Interviewer: The target is a ribosomal-protein-alanine N-acetyltransferase from Lachnospiraceae: MEITIKELDTAYCNAMAELLNFDEKLHLALSPDSLHINITGKEYYDGCKTWEKRKNGNNFVILDEDRLIGSISYHKINHLTAGCGYWIKSSLWGKGYGKEAFAGFLPVIEKAGFEYVTANIWKDNIASLKIWEKYTSDIREEEGRYIPLIKLV

The starting design is a 71-residue minibinder: MSLLDFVFRKYNMSPRRQREFRRVFRENRREFIDFLIDDLLENGGDFSSLRRALREFFRRYKREVERRVRR

Computed backbone of the complex, before any changes:
């Protein structure tokens, strides 16, 4: 496992769209009958850039030995606090990829000038909750979700 | 099966409703794609939040389709 995190670039967008278009568990979440999403690399790029403008965010791709495996991002909640989100292609779940990507991303968020990082973790997402629990016990509970807060020294 | 076929079956849509929904979806494809990407970037994880968000998205367009069918 050799995790690299790089800023989103148009060169990655066709491959990122294909990750989404062929992810079996994502399609099961959309439909009990295995519905396929058919987005283009341009639609992926444009959607990411629209989100960056709206949320004051920055998007990154996650690579394992030069293979794209998912995305990780932060957005500004306020001048001290960033929100963080990530996803890994579902065939790699439970193998430590999300944990390693998150660990590598925290310094990126800190270097961007934030002192805290938070997330919205839906209660069904036990794997994500376990990753964040390694960094903090400050976890608020709201309707259907957990709101962890990590202090970045 | 396409996302449209899923919606048609889930809501038991007549052929007229299906035609109007396809039109509404084509008119709003960009909004759907942005909504999907938005949720993945903010929440991600095991896609649990995505299912809820997409159901609300489709419910919104179901109402619009019903309005068009009634006119």
């Amino acid at each position: 496992m050799e995790i690299t995190i790089k800023e989103l670039d148009t060169a990655y967008c066709n491959a990122m769209a294909e990750l989404l278009n062929f992810d079996e568990k994502l399609h099961l979440a959309l439909s009990p009958d295995s519905l396929h999403i058919n987005i283009t690399g341009k639609e992926y790029y444009d959607g990411c850039k629209t989100w960056e403008k709206r949320k004051n965010g920055n998007n990154f791709v996650i690579l394992d030995e030069d293979r794209l495996i998912g995305s990780i991002s932060y957005h500004k909640i306020n001048h001290l606090t960033a929100g963080c989100g990530y996803w890994i292609k579902s065939s790699l779940w439970g193998k430590g990829y999300g944990k390693e990507a998150f660990a590598g991303f925290l310094p990126v968020i800190e270097k961007a000038g934030f002192e805290y990082v938070t997330a919205n973790i839906w209660k069904d997402n036990i794997a994500s909750l376990k990753i964040w629990e390694k960094y903090t016990s400050d976890i608020r509970e709201e309707e259907g979700r957990y709101i962890p807060l990590i202090k970045l020294v | 099966m396409s996302l449209l076929d899923f919606v048609f079956r889930k809501y038991n849509m007549s052929p007229r409703r299906q035609r109007e929904f396809r039109r509404v979806f084509r008119e709003n494809r960009r909004e759907f794609i942005d909504f999907l990407i938005d949720d993945l970037l903010e929440n991600g994880g095991d896609f649990s939040s995505l299912r809820r968000a997409l159901r609300e998205f489709f419910r919104r367009y179901k109402r619009e389709v019903e309005r068009r069918v009634r006119r």

Where do they meet?

Designer: The binder's second helix lies along target Ile37, Tyr44, Cys48, Trp51 and Trp87, near Arg54 and Lys55. The following loop and third helix reach target Lys25, Leu26, Trp93, Trp122 and Asn125. All structures and binding outcomes here are computed predictions, not measurements.

Interviewer: Take p.Arg9Gln + p.Ile37Phe + p.Glu42Asn + p.Arg51Ile. Binder Ile37 touches target Tyr44, Gly47 and Cys48, and Glu42 pairs with target Arg54 and Lys55. Neither arginine has a steady partner. What's the binding verdict?

Designer: Unfavorable: weaker predicted binding. The pose shifts and Phe37 adds target Ile39, while Asn42 hydrogen-bonds to target Trp51 but forms no salt bridges. Losing that charge may matter, though no substitution is isolated.

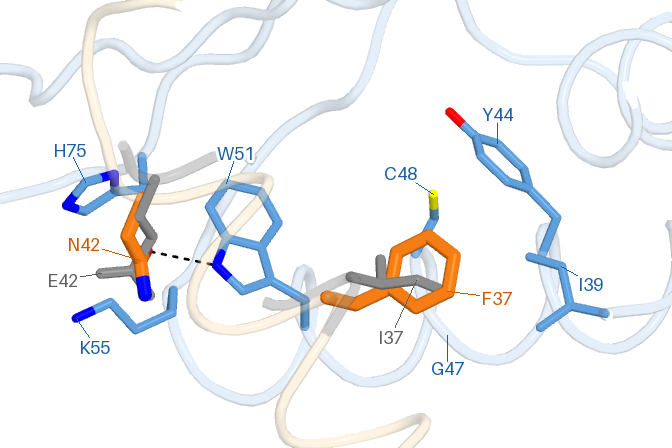
Close-up of p.Glu42Asn + p.Ile37Phe near target Tyr44, Trp51 and Lys55, with old side chains gray, new ones orange and target residues blue. Only one of the repeated predictions is pictured each time, with dashes for its possible hydrogen bonds; only those that persist from model to model count as bonds in the text.

Interviewer: In p.Phe6Tyr + p.Asp38Glu + p.Leu40Val + p.Phe47Pro, binder Phe6 has no steady contact. Asp38 meets target Trp51 and Arg54, Leu40 target Trp87, and Phe47 target Lys25 and Trp93. Is this likely to hurt?

Designer: No, it should help, and it becomes the best design so far. Glu38 keeps its partners, Val40 adds target Leu20 and Leu26, and Pro47 retains Lys25. Valine may fit that hydrophobic patch better, but the credit belongs to the set.

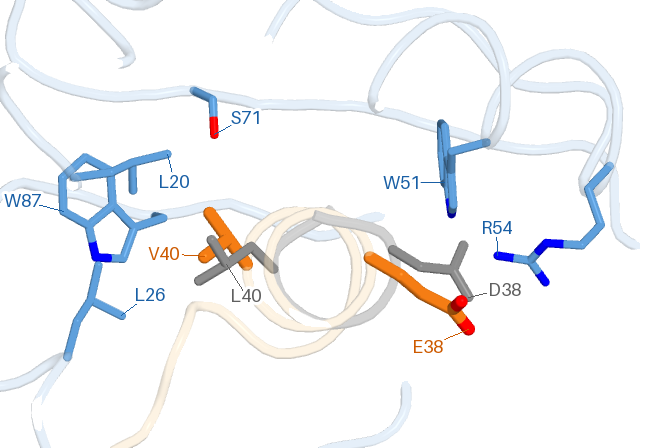
Close-up of p.Leu40Val + p.Asp38Glu with target Leu20, Leu26, Arg54 and Trp87.

Interviewer: Binder Leu41, in the second helix, nestles against target Cys48, Trp51 and Asn59, its backbone bonded to Ser73. Pro47 touches target Lys25, Ser49 target Trp122, and Leu4 nothing steadily. Is p.Leu4Tyr + p.Leu41Phe + p.Pro47Phe + p.Ser49Tyr predicted to be an improvement?

Designer: No, a large step backward. The mutant has no reliable placement, so there are no contacts to read. A ring at 41 might crowd the pocket.

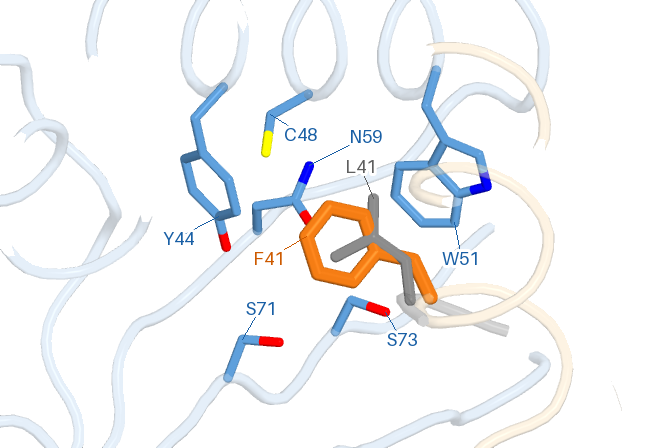
Close-up of p.Leu41Phe with target Cys48, Trp51 and Asn59.

Interviewer: What's the verdict on p.Arg29Met + p.Leu41Phe + p.Pro47Ala + p.Leu50Asp? Besides those contacts at 41 and 47, binder Arg29 bonds to target Asn38 and Glu43, and Leu50 touches target Leu26.

Designer: Unfavorable: much weaker predicted binding, without a dependable pose. Phe41 recurs, but removing a salt bridge or putting charge against a leucine could also be responsible.

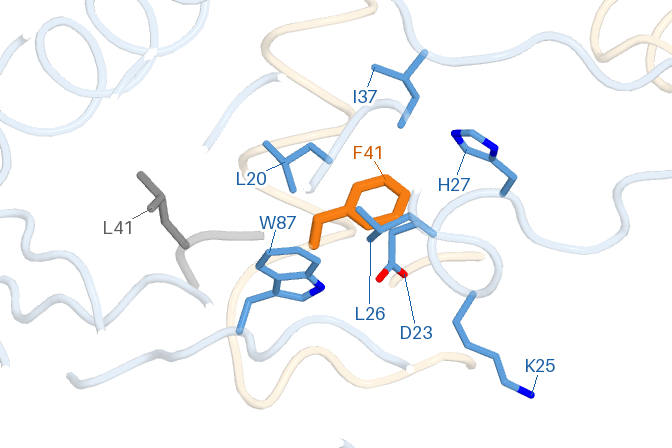
Overlay of p.Leu41Phe on the earlier pose, with target Leu20, Leu26 and Trp87.

Interviewer: Binder Ile33 touches target Ile39 and Glu43, Leu36 target Ile37, and Glu42 target Trp51 and Lys55. Asp46 grazes target Asp124 and Asn125. Would p.Ile33Tyr + p.Leu36Met + p.Glu42Lys + p.Asp46Glu hurt?

Designer: Yes, it likely hurts badly, and no convincing complex emerges. Lys42 would put positive charge beside target Lys55, so repulsion is one possible cause.

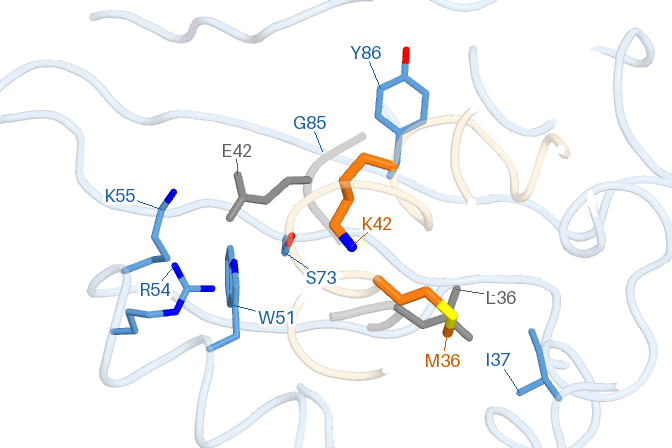
Overlay of p.Glu42Lys + p.Leu36Met on the earlier pose, with target Ile37, Arg54 and Lys55.

Interviewer: In the binder's third helix, Ser48 hydrogen-bonds to target Asp124 and Ser49 touches target Trp122. Is p.Ser48Ala + p.Ser49Ile a predicted improvement?

Designer: No, roughly equal, so the serines stay. Ala48 loses the bond, Ile49 meets target Arg145, and binder Asp46 picks up Trp122. Gains and losses may cancel.

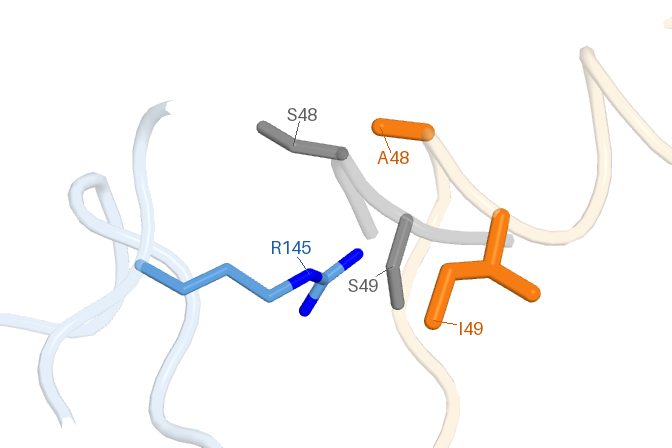
Close-up of p.Ser49Ile + p.Ser48Ala with target Arg145, the old binder laid onto the new pose.

Interviewer: What about p.Phe25Pro + p.Glu38Arg + p.Leu41Met + p.Pro47Ile? Binder Phe25 has no steady partner, Glu38 pairs with target Arg54, Leu41 occupies its pocket, and Pro47 touches target Lys25.

Designer: Unfavorable: far weaker predicted binding, with no trustworthy pose. Arg38 could repel target Arg54, and proline could disrupt the second helix.

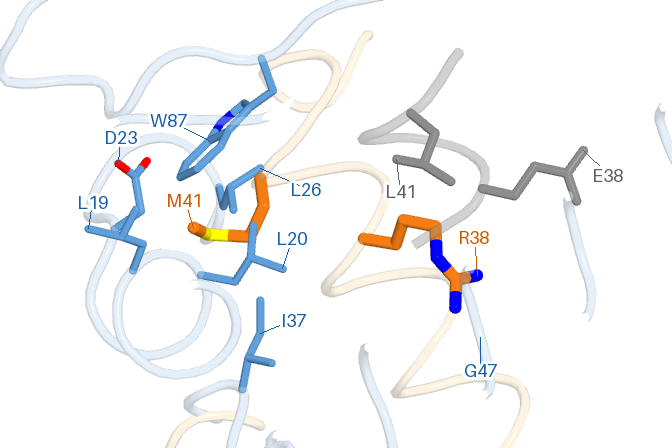
Overlay of p.Leu41Met + p.Glu38Arg on the earlier pose, with target Leu20, Leu26 and Trp87.

Interviewer: Binder Leu3 brushes target Leu30, Leu36 touches target Ile37, Leu41 sits against target Cys48, and Asn43 grazes target Asn120 and Trp122. Is p.Leu3Gln + p.Leu36Trp + p.Leu41Glu + p.Asn43Ser likely to hurt?

Designer: Yes, heavily, in the prediction. Gln3 gains contacts around target His36, Trp36 moves to target Ile39, and Ser43 bonds to target Trp122. Glu41 hydrogen-bonds to target Tyr44, Asn59, Ser71 and Ser73 but leaves Cys48. Those bonds may not repay the cost of burying a charge.

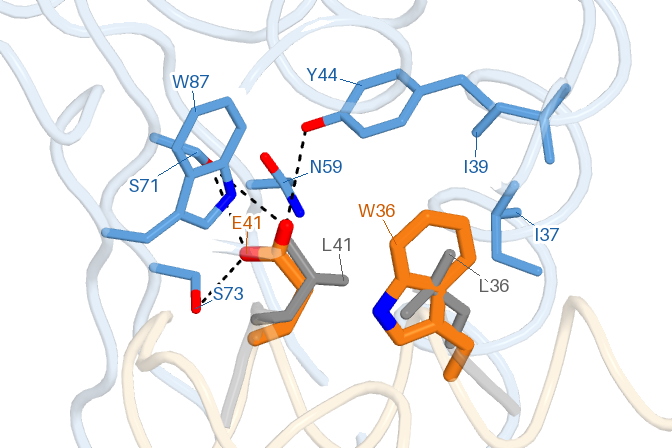
Close-up of p.Leu41Glu + p.Leu36Trp with target Ile39, Tyr44, Asn59 and Ser73.

Interviewer: Binder Leu41 and Glu42 both touch target Trp51, Pro47 meets target Lys25, and Ser49 target Trp122. Is p.Leu41Trp + p.Glu42Arg + p.Pro47Ala + p.Ser49Met predicted to beat the best design so far?

Designer: No, it's a long step backward, and its placement is uncertain. Bulk at 41 and reversed charge at 42 are both suspects.

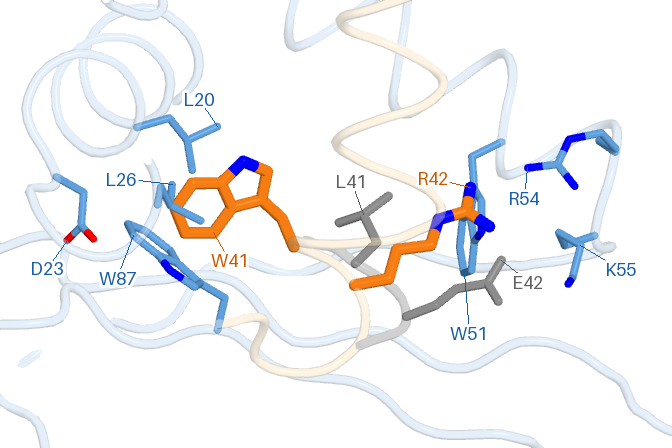
Overlay of p.Leu41Trp + p.Glu42Arg on the earlier pose, with target Trp51, Arg54 and Lys55.

Interviewer: Asp46, in the binder's loop, only skims target Asp124 and Asn125. What's the verdict on p.Asp46Glu alone?

Designer: Favorable: stronger predicted binding, making this the best design so far. Glu46 rests against target Trp122 and hydrogen-bonds to Asn125, while binder Asn43 also bonds to Trp122. The extra reach apparently outweighs the like charge of target Asp124 and the loss of binder Ser48's bond to it. This substitution appeared in an earlier poor mutant, which shows how a group can hide a useful change.

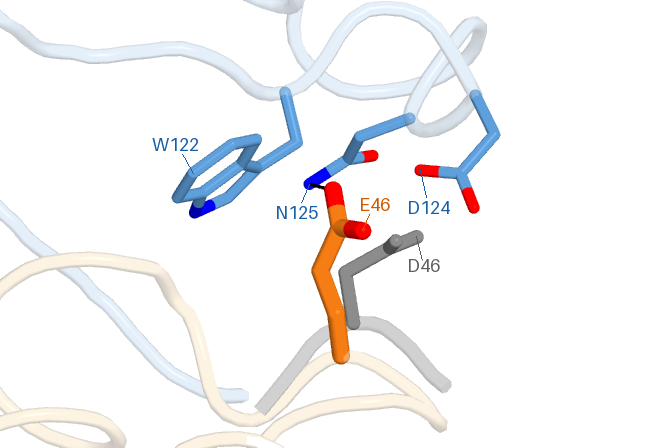
Close-up of p.Asp46Glu with target Trp122, Asp124 and Asn125.

Interviewer: Binder Glu38 now lies against target Trp51 and pairs with Arg54 and Lys55. Would p.Glu38Asp hurt?

Designer: Yes, it likely hurts a great deal. Asp38 keeps Trp51 and Arg54 but loses Lys55, and binder Asn43 and Leu50 lose contacts too. The charge is unchanged, so length seems to matter.

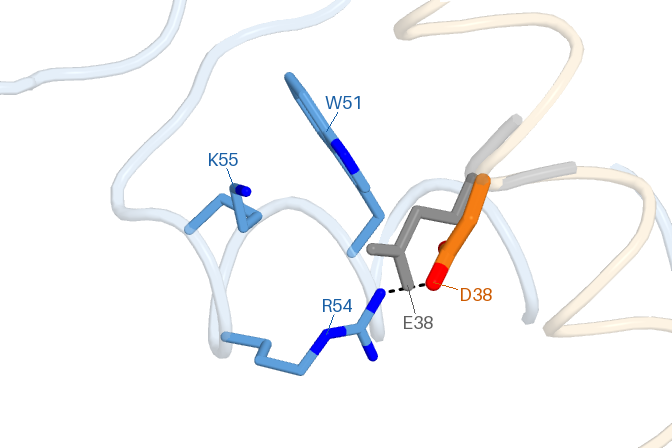
Close-up of p.Glu38Asp with target Trp51, Arg54 and Lys55.

Interviewer: Binder Asn43, ending the second helix, touches and hydrogen-bonds to target Trp122. Is p.Asn43Tyr a predicted improvement?

Designer: No, a large step backward. Tyr43 touches target Asn120 and Trp122 without the hydrogen bond, and binder Glu46 loses Trp122. The ring may unsettle its neighbors.

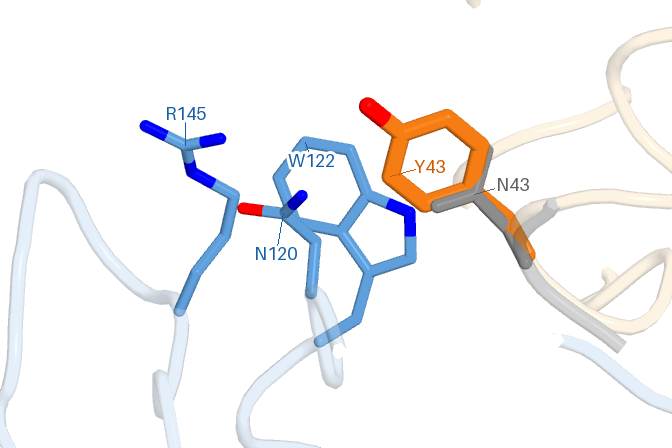
Close-up of p.Asn43Tyr with target Asn120, Trp122 and Arg145.

Interviewer: Binder Leu3 touches target Leu30 and Ile37, Arg9 nothing steadily, Asp34 grazes target Gly47 and Thr50, and Leu41 holds its pocket. What's the verdict on p.Leu3Asn + p.Arg9Tyr + p.Asp34His + p.Leu41Gln?

Designer: Unfavorable: much weaker predicted binding. Asn3 bonds to target Ala29 and Asp33, and His34 touches Gly47. Gln41 bonds to target Asn59 but leaves Cys48, and binder Asn43 loses Trp122. Trading hydrophobic contact for polar bonds may be costly.

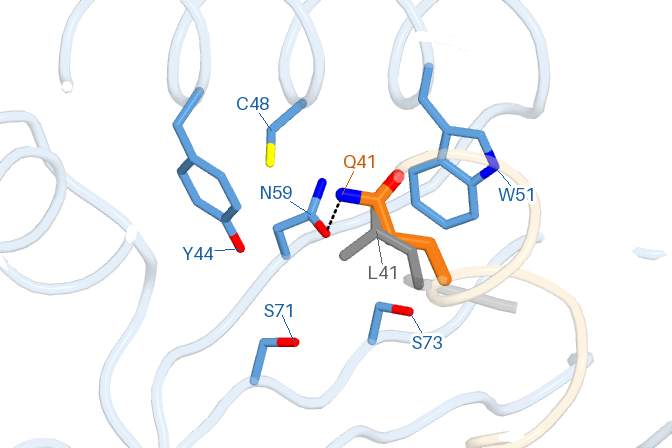
Close-up of p.Leu41Gln with target Cys48, Trp51 and Asn59.

Interviewer: Binder Leu41 contacts target Cys48, Trp51, Asn59 and Ser73, while Glu46 meets target Trp122 and Asn125, near Asp124. Is p.Leu41Ile + p.Glu46Arg likely to hurt?

Designer: No, it should help, and it becomes the best design so far. Ile41 keeps only Cys48 and Trp51. Arg46 lies against target Trp93 and still bonds to Asn125. Removing the like charge near Asp124 may contribute, though this pair can't apportion credit.

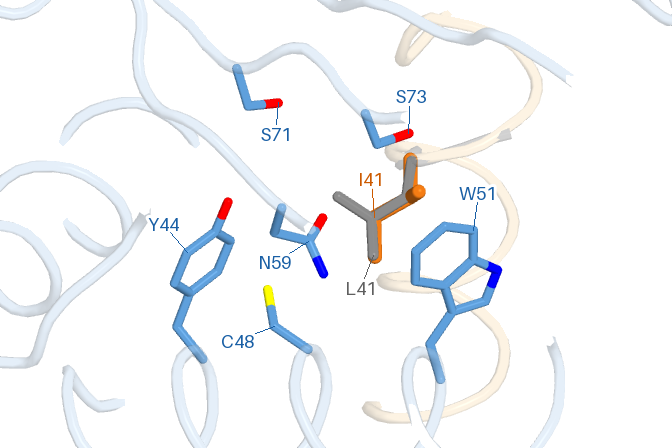
Close-up of p.Leu41Ile with target Cys48, Trp51 and Asn59.

Interviewer: With binder Arg46 against target Trp93 and Asn125, is p.Arg46Val a predicted improvement?

Designer: No, a step backward. Val46 merely brushes target Lys25, Leu26 and Trp93, and binder Glu38 loses target Lys55. Valine is short and has no side-chain group to bond with Asn125, which probably explains it.

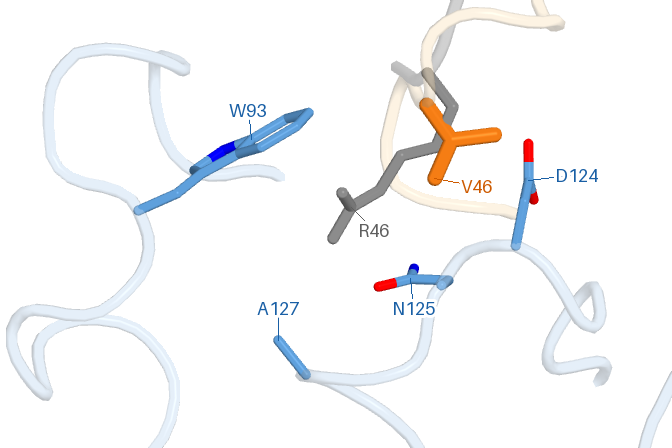
Close-up of p.Arg46Val with target Trp93, Asp124 and Asn125.

Interviewer: Binder Ile41 touches target Cys48 and Trp51, and Asn43 bonds to target Trp122. What's the verdict on p.Ile41Leu + p.Asn43Tyr?

Designer: Unfavorable: weaker predicted binding. Leu41 regains target Asn59 and Ser73, but Tyr43 again lacks the Trp122 bond, and binder Glu38 loses target Lys55. Either substitution could contribute.

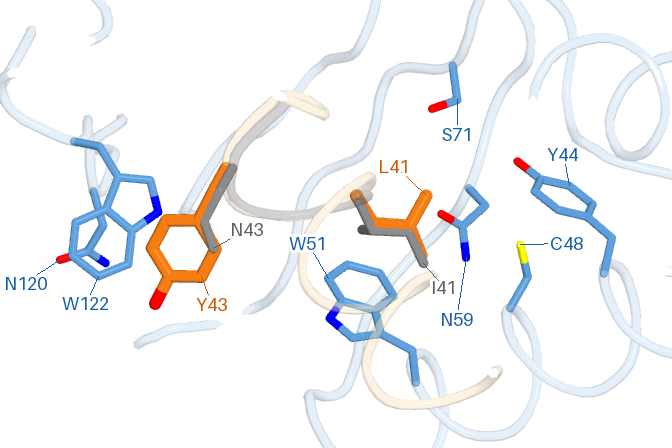
Close-up of p.Ile41Leu + p.Asn43Tyr with target Cys48, Trp51 and Trp122.

Interviewer: Would p.Ile41Leu alone, at that Cys48 and Trp51 pocket of the target, hurt?

Designer: Yes, it likely does. Leu41 keeps both partners and adds target Asn59, so the contacts don't explain the drop. Isoleucine is favored in this setting, perhaps for its shape.

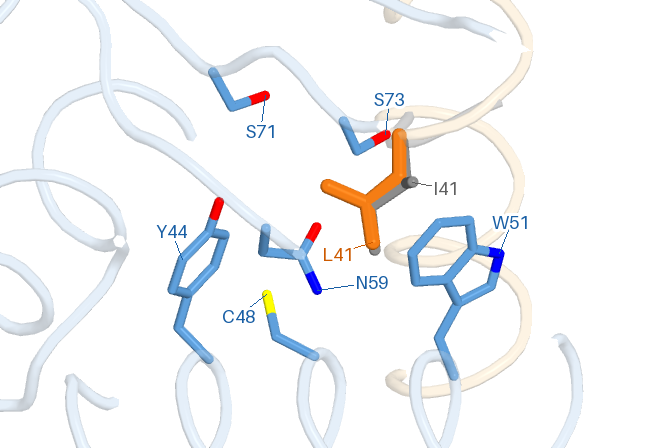
Close-up of p.Ile41Leu with target Cys48, Trp51 and Asn59.

Interviewer: Binder Val24 has no steady partner, and Arg46 holds target Trp93 and Asn125. Is p.Val24Leu + p.Arg46Asp predicted to be an improvement?

Designer: No, a step backward. Leu24 makes no steady contact either, Asp46 just skims target Leu26 and Trp93, and binder Glu38 loses target Lys55. Short reach at 46 is the likelier cause, since glutamate's negative charge was tolerated there.

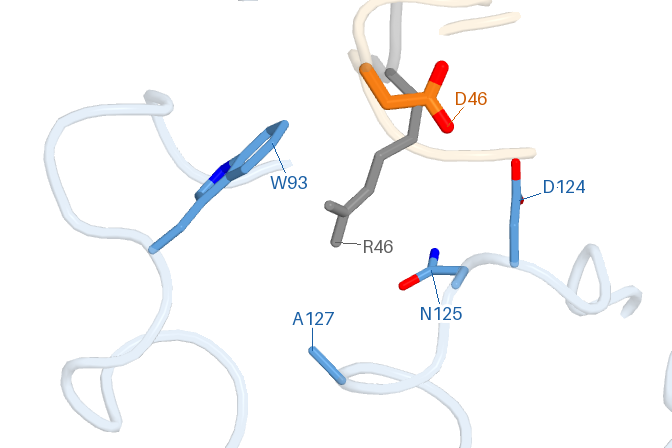
Close-up of p.Arg46Asp with target Trp93, Asp124 and Asn125.

Interviewer: Which design is best overall?

Designer: The one carrying p.Phe6Tyr + p.Asp38Glu + p.Leu40Val + p.Leu41Ile + p.Asp46Arg + p.Phe47Pro. It has a confidently modelled interface and is predicted to bind far better than the start: MSLLDYVFRKYNMSPRRQREFRRVFRENRREFIDFLIEDVIENGGRPSSLRRALREFFRRYKREVERRVRR

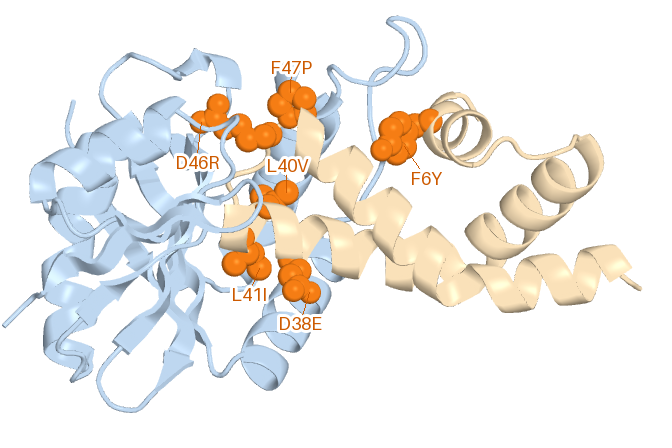
The whole final complex, target pale blue and binder pale orange, with side chains that differ from the start as orange spheres.

Interviewer: What does this target want from a binder?

Designer: The predictions favor a second helix with aliphatic side chains: Ile37 against target Tyr44 and Cys48, Val40 against target Leu20 and Trp87, and Ile41 against target Cys48 and Trp51. Beside them, they favor binder Glu38 and Glu42 facing target Arg54 and Lys55. Further along, they favor a compact hydrogen-bonding Asn43 at target Trp122, and a long polar side chain at binder position 46 that reaches target Asn125. The single-substitution evidence is for positions 38, 41, 43 and 46.

They argue against aspartate at 38, tyrosine at 43 and short side chains at 46. Aromatic or polar residues at 41 and positive charges at 38 or 42 also look worth avoiding, though those appear only alongside other substitutions.